# Tuning a minibinder against a DUF2267 protein

The target is a DUF2267 domain-containing protein from Halobacteriales.

Target sequence: MDDEQFFSDVESRADLDSREEAVAAAEATLGVLGERLGDGADALTDELPANLATAMKNEGDEAAGFSPDEFVDWVREAEREQGASLDVSSARLHVQAVLESLERAVDGEAWNEVRSQLPDEYERLFKAG

Starting binder sequence: SLEEVAREYREKAKGMGPQELHNLRLELSKRKLRNKIKYLKALKEAGKSATPEEIAELERKFLEGETQLNTVIAWIRAQ

Folding the sequences together gives this model.
Amino acid sequence: MDDEQFFSDVESRADLDSREEAVAAAEATLGVLGERLGDGADALTDELPANLATAMKNEGDEAAGFSPDEFVDWVREAEREQGASLDVSSARLHVQAVLESLERAVDGEAWNEVRSQLPDEYERLFKAG
Amino acid sequence: SLEEVAREYREKAKGMGPQELHNLRLELSKRKLRNKIKYLKALKEAGKSATPEEIAELERKFLEGETQLNTVIAWIRAQ
């Protein structure tokens, strides 16, 4: 897995019109996920290309507790700060696409470790519908 | 002091290439997220017993921080 393949997968899953949009969606989602996991994100960063690992790594050491709906809201805000204009429904689709691509990109043990750190209510972000 | 904060970030950003500026914007976005979480927690802790003045003070502090960070982020994006 490399970053070009990852962004292409996200672009396809989210039906995006450009690679730039796929990169923005990926960086926003990974950044918010890094904030949610705090140091727990280390399980993923060793398996990701440097650009994606950098997007997930954050200055804060502590996991930030927030809901899946807030997760989607923060992703929308992060994408808007990169110049995107999108609604919450689009941001939710972007989150789902990126997380599906992330699951394919990393070892199953690393993925399971990340999932175990999240409350059960987060399951709806990992599954379509 | 909004101009002072912006000036400090402009000095920090001197000499940064496109990737470094991109990472700085992401860092600032994450600070906004933390500030919003702190604000929402303060609202919950204040509860229904807080006066309108106390609620307005919490909001004012939050919006001040948002304005400072948004100004810096907009400047970085324009570079």
């Amino acid at each position: 897995m490399d970053d070009e393949q990852f962004f292409s997968d996200v672009e396809s899953r989210a039906d995006l019109d450009s690679r730039e949009e796929a990169v923005a969606a990926a960086e926003a989602t990974l950044g918010v996920l890094g904030e949610r996991l705090g140091d727990g994100a280390d399980a993923l960063t060793d398996e990701l290309p440097a650009n994606l690992a950098t997007a997930m790594k954050n200055e804060g050491d502590e996991a930030a507790g927030f809901s899946p709906d807030e997760f989607v809201d923060w992703v929308r805000e992060a994408e808007r700060e990169q110049g995107a204009s999108l609604d919450v429904s689009s941001a939710r689709l972007h989150v789902q696409a990126v997380l599906e691509s992330l699951e394919r990109a990393v070892d199953g043990e690393a993925w399971n470790e990340v999932r175990s750190q999240l409350p059960d209510e987060y399951e709806r972000l990992f599954k379509a519908g | 002091s909004l101009e002072e904060v912006a000036r400090e970030y402009r000095e920090k950003a001197k000499g940064m290439g496109p990737q470094e500026l991109h990472n700085l914007r992401l860092e600032l976005s994450k600070r906004k997220l933390r500030n919003k979480i702190k604000y929402l927690k303060a609202l919950k802790e204040a509860g229904k017993s807080a006066t309108p003045e106390e609620i307005a003070e919490l909001e004012r502090k939050f919006l001040e921080g948002e304005t400072q960070l948004n100004t810096v982020i907009a400047w970085i994006r324009a570079q």

All structures and binding outcomes here are computed predictions, with no experimental measurement behind them.

## 1. Positions 70 and 77

What happens when the binder's third helix takes Asn70 to Asp and Arg77 to Lys? Predicted affinity is essentially unchanged, so the starting design remains the parent, the design on which the next mutations are made. Asn70 only grazes target Glu81, and Asp makes no lasting contact. Lys77 gives up arginine's hydrogen bond to the Glu81 backbone, which suggests that this bond matters little.

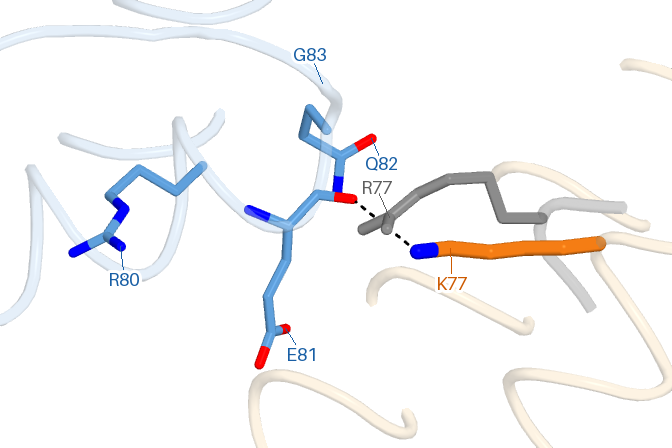
Arg77 to Lys near target Arg80, Glu81, Gln82 and Gly83, with the old side chain gray, the new one orange and target residues blue. In every panel, a dashed line is a polar contact in that particular model; the discussion ignores those that don't recur across predictions.

## 2. Positions 25 and 32

What about Arg25 to His and Lys32 to Ala, in the binder's second helix? The predicted effect is positive, and this becomes the parent. Either residue at 25 merely brushes target Gln82, while Ala32 loses lysine's packing and salt bridge with target Glu81. Other contacts appear, including a salt bridge from binder Arg31 to target Glu59, and these may outweigh the loss.

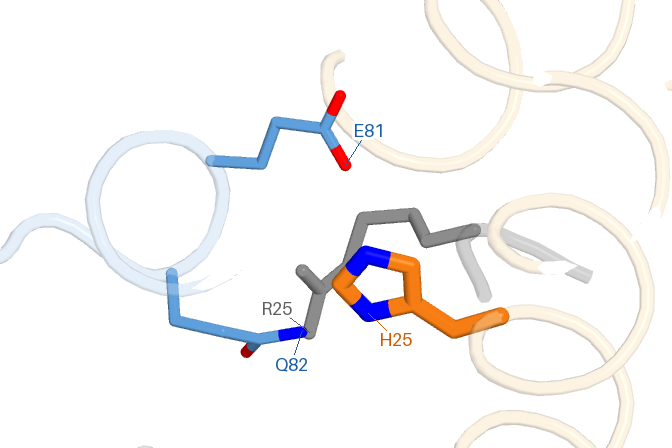
Arg25 to His beside target Glu81 and Gln82.

## 3. Positions 25 and 36

How does the binder respond to His25 to Arg with Lys36 to Arg, both in helix 2? It is predicted to bind more weakly, and the parent stays. Lys36 rests against target Trp74 and pairs with Glu77. Arginine keeps the charge, but the mutant cannot be placed reliably on the target, so contacts offer no explanation.

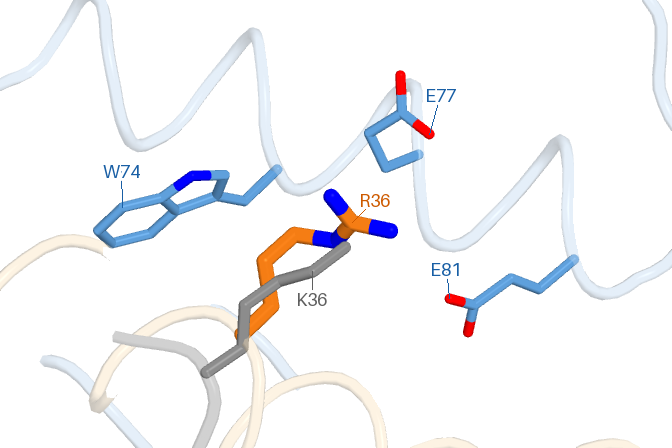
Lys36 to Arg with target Trp74, Glu77 and Glu81.

## 4. Positions 44 and 69

What follows from Lys44 to Met in helix 2 and Leu69 to Pro in helix 3? Predicted affinity decreases, and both are dropped. In the parent these residues only skim target Glu70 and Glu81, respectively, and the mutant's placement is uncertain. Proline lacks the backbone hydrogen that a helix needs, so it may disturb the fold, though its effect is not isolated.

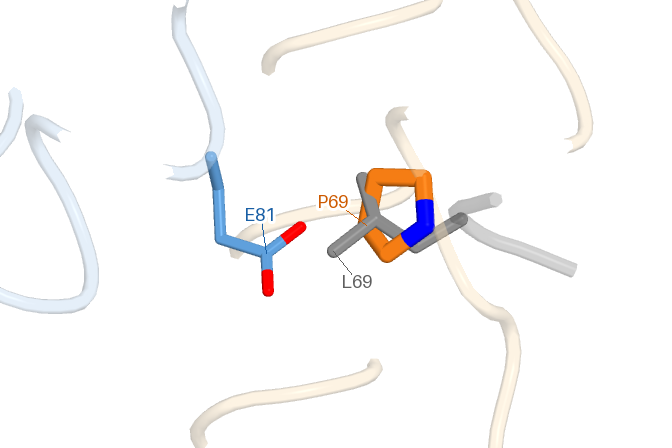
Leu69 to Pro near target Glu81, with the old binder overlaid on the new pose.

## 5. Positions 25, 35 and 70

Suppose helix 2 takes His25 to Met and Asn35 to His, while helix 3 takes Asn70 to Ser? The combination is predicted to diminish binding and is set aside. His25 lightly touches target Gln82, and neither asparagine has a steady partner. With no dependable model of the new complex, the cause remains open.

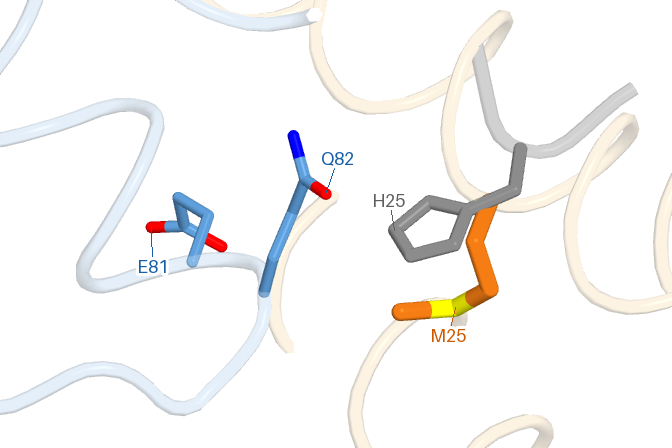
His25 to Met beside target Glu81 and Gln82.

## 6. Positions 16, 40 and 51

What do Met16 to Ala and Thr51 to Ser, in the binder's loops, do alongside Leu40 to Ser in helix 2? They are predicted to boost binding, and all three carry forward. Neither loop position engages the target, and the smaller Ser40 still lies against target Trp74. Nearby, binder Lys36 gains packing with target Glu77, and binder Ile37 with target Glu35. Less bulk may let the helix settle differently, but no single mutation can claim the gain.

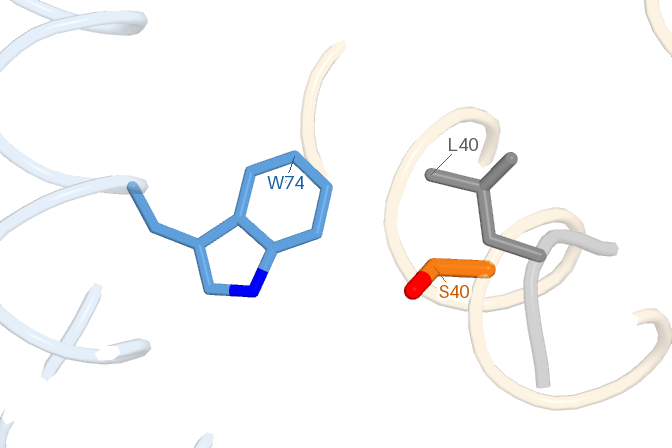
Leu40 to Ser against target Trp74.

## 7. Positions 25 and 36

On this parent, what comes of His25 to Arg and Lys36 to Arg? Predicted affinity increases greatly, making this the new parent. His25 has no steady contact, whereas Arg25 hydrogen-bonds to target Gln82 through both backbone and side chain. Arg36 keeps lysine's packing with target Trp74 and Glu77 and its salt bridge to Glu81. Binder Ser29 also gains a hydrogen bond to Glu81.

The same pair has a negative predicted effect in trial 3. The two parents differ only by the mutations of trial 6, so the value of a substitution can depend on the rest of the binder.

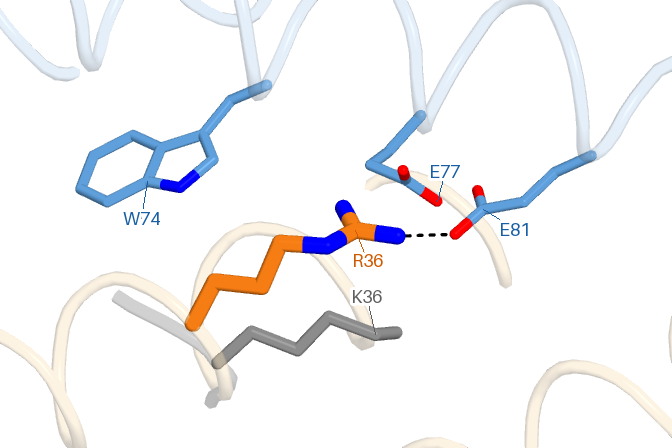
Lys36 to Arg among target Trp74, Glu77 and Glu81.

## 8. Positions 36, 40 and 44

What if successive turns of helix 2 take Arg36 to Lys, Ser40 to Glu and Lys44 to Arg? The predicted effect is strongly negative, and the parent stands. Lys36 and Arg44 both form salt bridges, but two hydrogen bonds go: Ser40's to target Glu70 and Lys44's to the target Gly65 backbone. Glu40 also brings negative charge to an acidic patch, a plausible cost. Farther along, binder Arg25 and Ser29 lose hydrogen bonds to target Gln82.

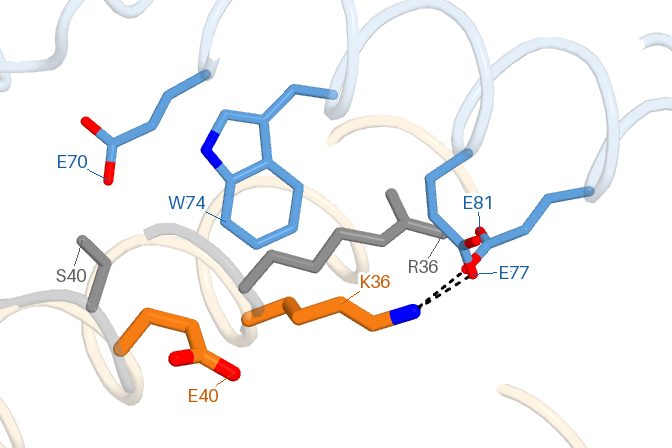
Arg36 to Lys and Ser40 to Glu with target Glu70, Trp74, Glu77 and Glu81.

## 9. Positions 22 and 34

How do His22 to Lys and Arg34 to Tyr, both in helix 2, fare? This design is predicted to bind far more weakly and is discarded. In the parent, His22 lies against target Glu27 and hydrogen-bonds to it, while Arg34 forms a salt bridge with target Glu59. Neutral tyrosine cannot replace that bridge, and lysine lacks histidine's ring. Either could matter, but the mutant's docking is too uncertain to tell.

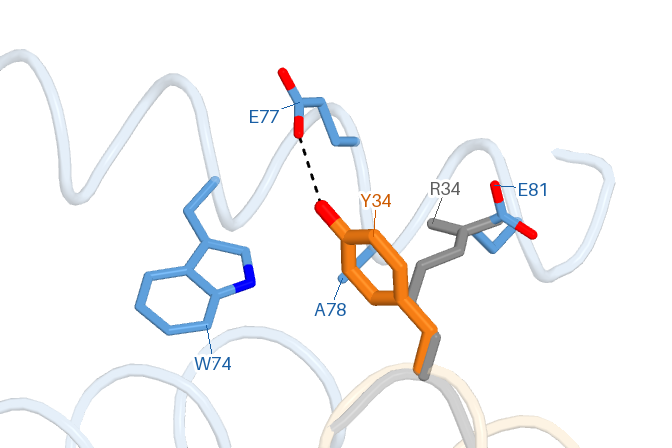
Arg34 to Tyr with target Trp74, Glu77, Ala78 and Glu81, the old binder superimposed on the new pose.

## 10. Positions 29, 44 and 66

Where do Ser29 to Asn and Lys44 to Leu in helix 2, plus Glu66 to Gln in helix 3, lead? Predicted affinity decreases sharply, and none is kept. Asn29 fails to reproduce serine's hydrogen bonds to target Glu81 and Gln82. Leu44 forfeits the salt bridge to target Glu70 and the bond to the Gly65 backbone. Gln66 removes a like charge near target Glu77, but any relief appears too small to compensate.

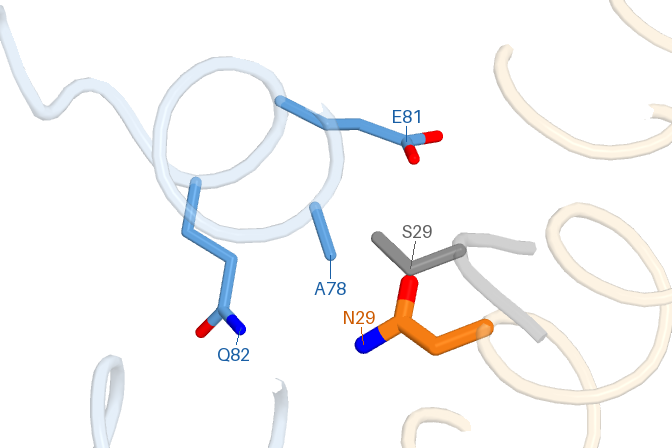
Ser29 to Asn near target Ala78, Glu81 and Gln82.

## 11. Positions 25, 32 and 72

What is the effect of Arg25 to Met and Ala32 to Lys in helix 2, with Val72 to Phe in helix 3? The set is predicted to diminish binding greatly, leaving the parent in place. Lys32 gains a salt bridge to target Glu81, but Met25 loses the hydrogen bonds to target Gln82, and binder Ser29 lets go of both residues. Position 72 has no steady contact either way. The new charge pair seems a poor trade for those bonds.

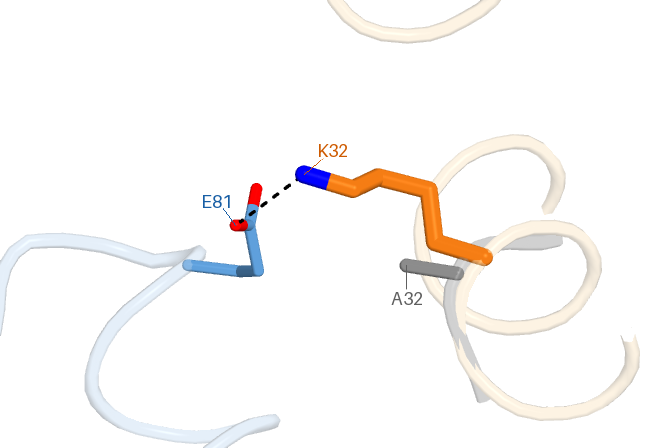
Ala32 to Lys beside target Glu81.

## 12. Position 29

What does Ser29 to Gln do by itself? The binder is predicted to bind much more weakly, so serine stays. Glutamine leans on target Gln82 but makes neither of serine's hydrogen bonds, to Glu81 and Gln82. Asparagine misses them too in trial 10. The likely lesson is that polarity alone is insufficient here: a short hydroxyl fits a spacing that longer amides do not.

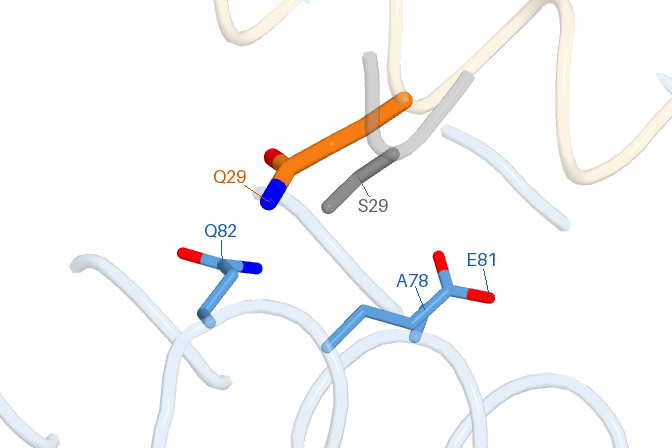
Ser29 to Gln with target Ala78, Glu81 and Gln82.

## 13. Positions 32 and 36

And if helix 2 takes Ala32 to Gly and Arg36 to Glu? The predicted effect is negative and large, and both are rejected. Glu36 still contacts target Trp74, but the salt bridge gives way to a negative charge close to target Glu77 and Glu81, where repulsion is likely. Gly32 loses only a faint contact with Glu81, though its flexibility may also loosen the helix.

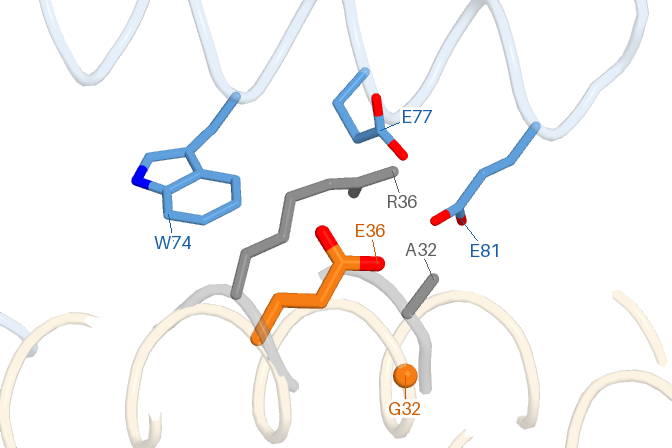
Arg36 to Glu and Ala32 to Gly near target Trp74, Glu77 and Glu81.

## 14. Positions 36 and 73

How does Arg36 to Leu play out with Ile73 to Tyr in helix 3? Predicted affinity decreases steeply, and the parent is retained. Leu36 preserves the packing against target Trp74 and Glu77 but cannot form a salt bridge with Glu81. Tyr73 keeps isoleucine's contact with Glu81 and adds hydrogen bonds to the target backbone at Glu81 and Gln82. Binder Arg25 and Ser29 lose bonds in that same spot, so the additions may come at their expense.

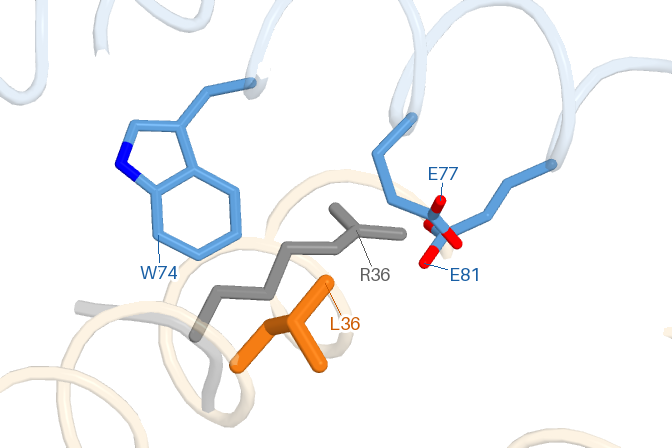
Arg36 to Leu against target Trp74, Glu77 and Glu81.

## 15. Positions 29 and 36

What results from pairing Ser29 to Asn with Arg36 to Lys? Together they are predicted to diminish binding severely, and neither carries forward. Lys36 keeps the packing and forms salt bridges with both target Glu77 and Glu81. Asn29, however, again only grazes Glu81 and Gln82, and binder Arg25 loses a hydrogen bond to Gln82. Extra charge pairing apparently cannot make up for this.

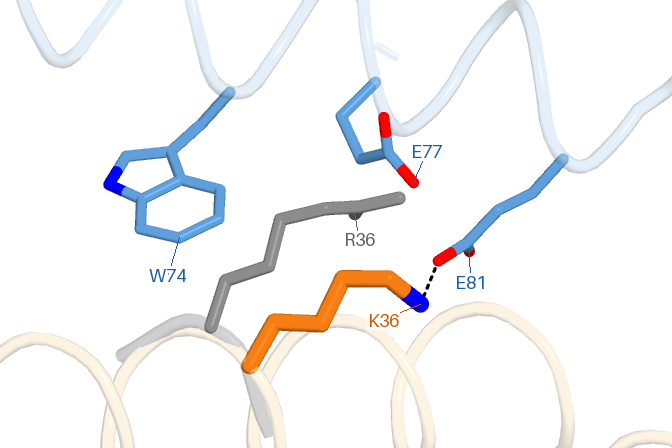
Arg36 to Lys with target Trp74, Glu77 and Glu81.

## 16. Position 72

What does Val72 to Ala, in helix 3, do alone? The design is predicted to bind more tightly and becomes the parent. Neither side chain has a steady contact with the target, so the interface does not explain the gain. Alanine favors helices more than valine does, and it may steady the binder's own fold.

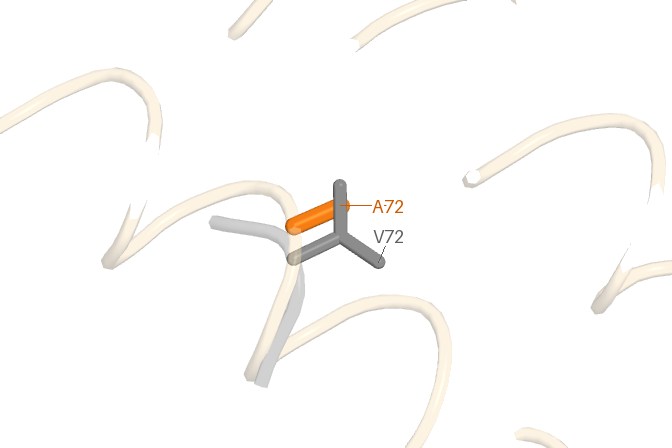
Val72 to Ala, with no target residue near enough to draw.

## 17. Positions 36 and 73

What happens with Arg36 to Tyr and Ile73 to Lys? The predicted effect is heavily negative, and the parent holds. Tyr36 keeps contact with target Trp74 but loses Glu77 and Glu81, while Lys73 adds a salt bridge to its packing with Glu81. The binder shifts on the target, and its Arg25 and Ser29 lose hydrogen bonds. A positive charge supplied from helix 3 seems no substitute for the parent's arrangement.

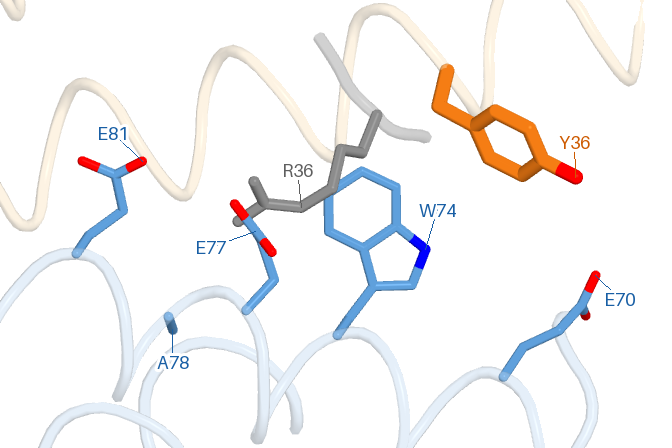
Arg36 to Tyr with target Glu70, Trp74, Glu77, Ala78 and Glu81.

## 18. Position 32

How does Ala32 to Lys fare on its own? Predicted affinity decreases greatly, so alanine stays. Where alanine hardly reaches target Glu81, lysine lies against it and forms a salt bridge. Yet binder Ser29 loses its hydrogen bond to Glu81, Arg25 its bond to target Gln82, and Ile37 its contact with target Ala64. Lysine may compete for Glu81 and unsettle its neighbors, which would also fit trials 2 and 11.

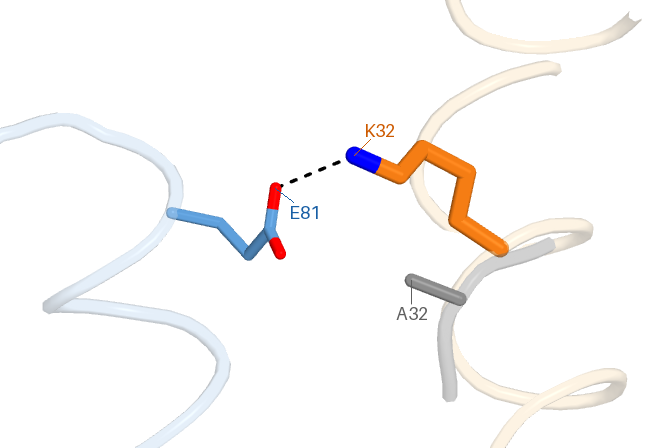
Ala32 to Lys next to target Glu81.

## What this target wants

The best design is that of trial 16, predicted to bind far more tightly than the start. It carries Met16 to Ala, Lys32 to Ala, Lys36 to Arg, Leu40 to Ser, Thr51 to Ser and Val72 to Ala, with the original Arg25 restored.

Final binder sequence: SLEEVAREYREKAKGAGPQELHNLRLELSKRALRNRIKYSKALKEAGKSASPEEIAELERKFLEGETQLNTAIAWIRAQ

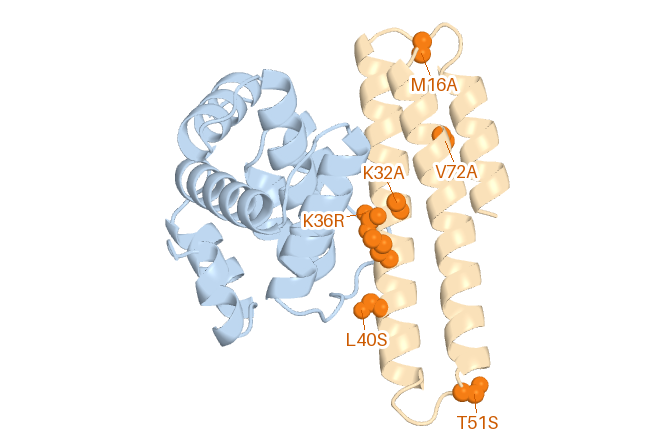
The final complex, with the target pale blue, the binder pale orange and side chains that differ from the start as orange spheres.

The predictions favor a binder that lays helix 2 across the acidic surface around target Trp74. Binder Arg25 hydrogen-bonds to target Gln82, and the small hydroxyl of Ser29 reaches both Glu81 and Gln82. At binder position 36 they favor arginine, which combines packing against Trp74 and Glu77 with a salt bridge to Glu81, although this position is never changed alone.

The binder's hydrophobic Leu26 rests against target Glu27 and Ala55, while its Leu33 and Ile37 cover target Glu35 and Trp74. Polar side chains hold the ends of the modelled interface: binder His22 at target Glu27, and binder Ser40 and Lys44 at target Glu70. From helix 3, Ile73 and Arg77 add contacts with target Glu81 and Gln82, respectively, and alanine is preferred to valine at 72.

The predictions argue most directly against glutamine at binder position 29 and against lysine in place of alanine at 32. Less directly, from combined mutations, they disfavor acidic residues at 36 or 40, uncharged ones at 36 or 44, and proline in helix 3. Above all, they favor preserving the hydrogen bonds to target Glu81 and Gln82 over adding another salt bridge.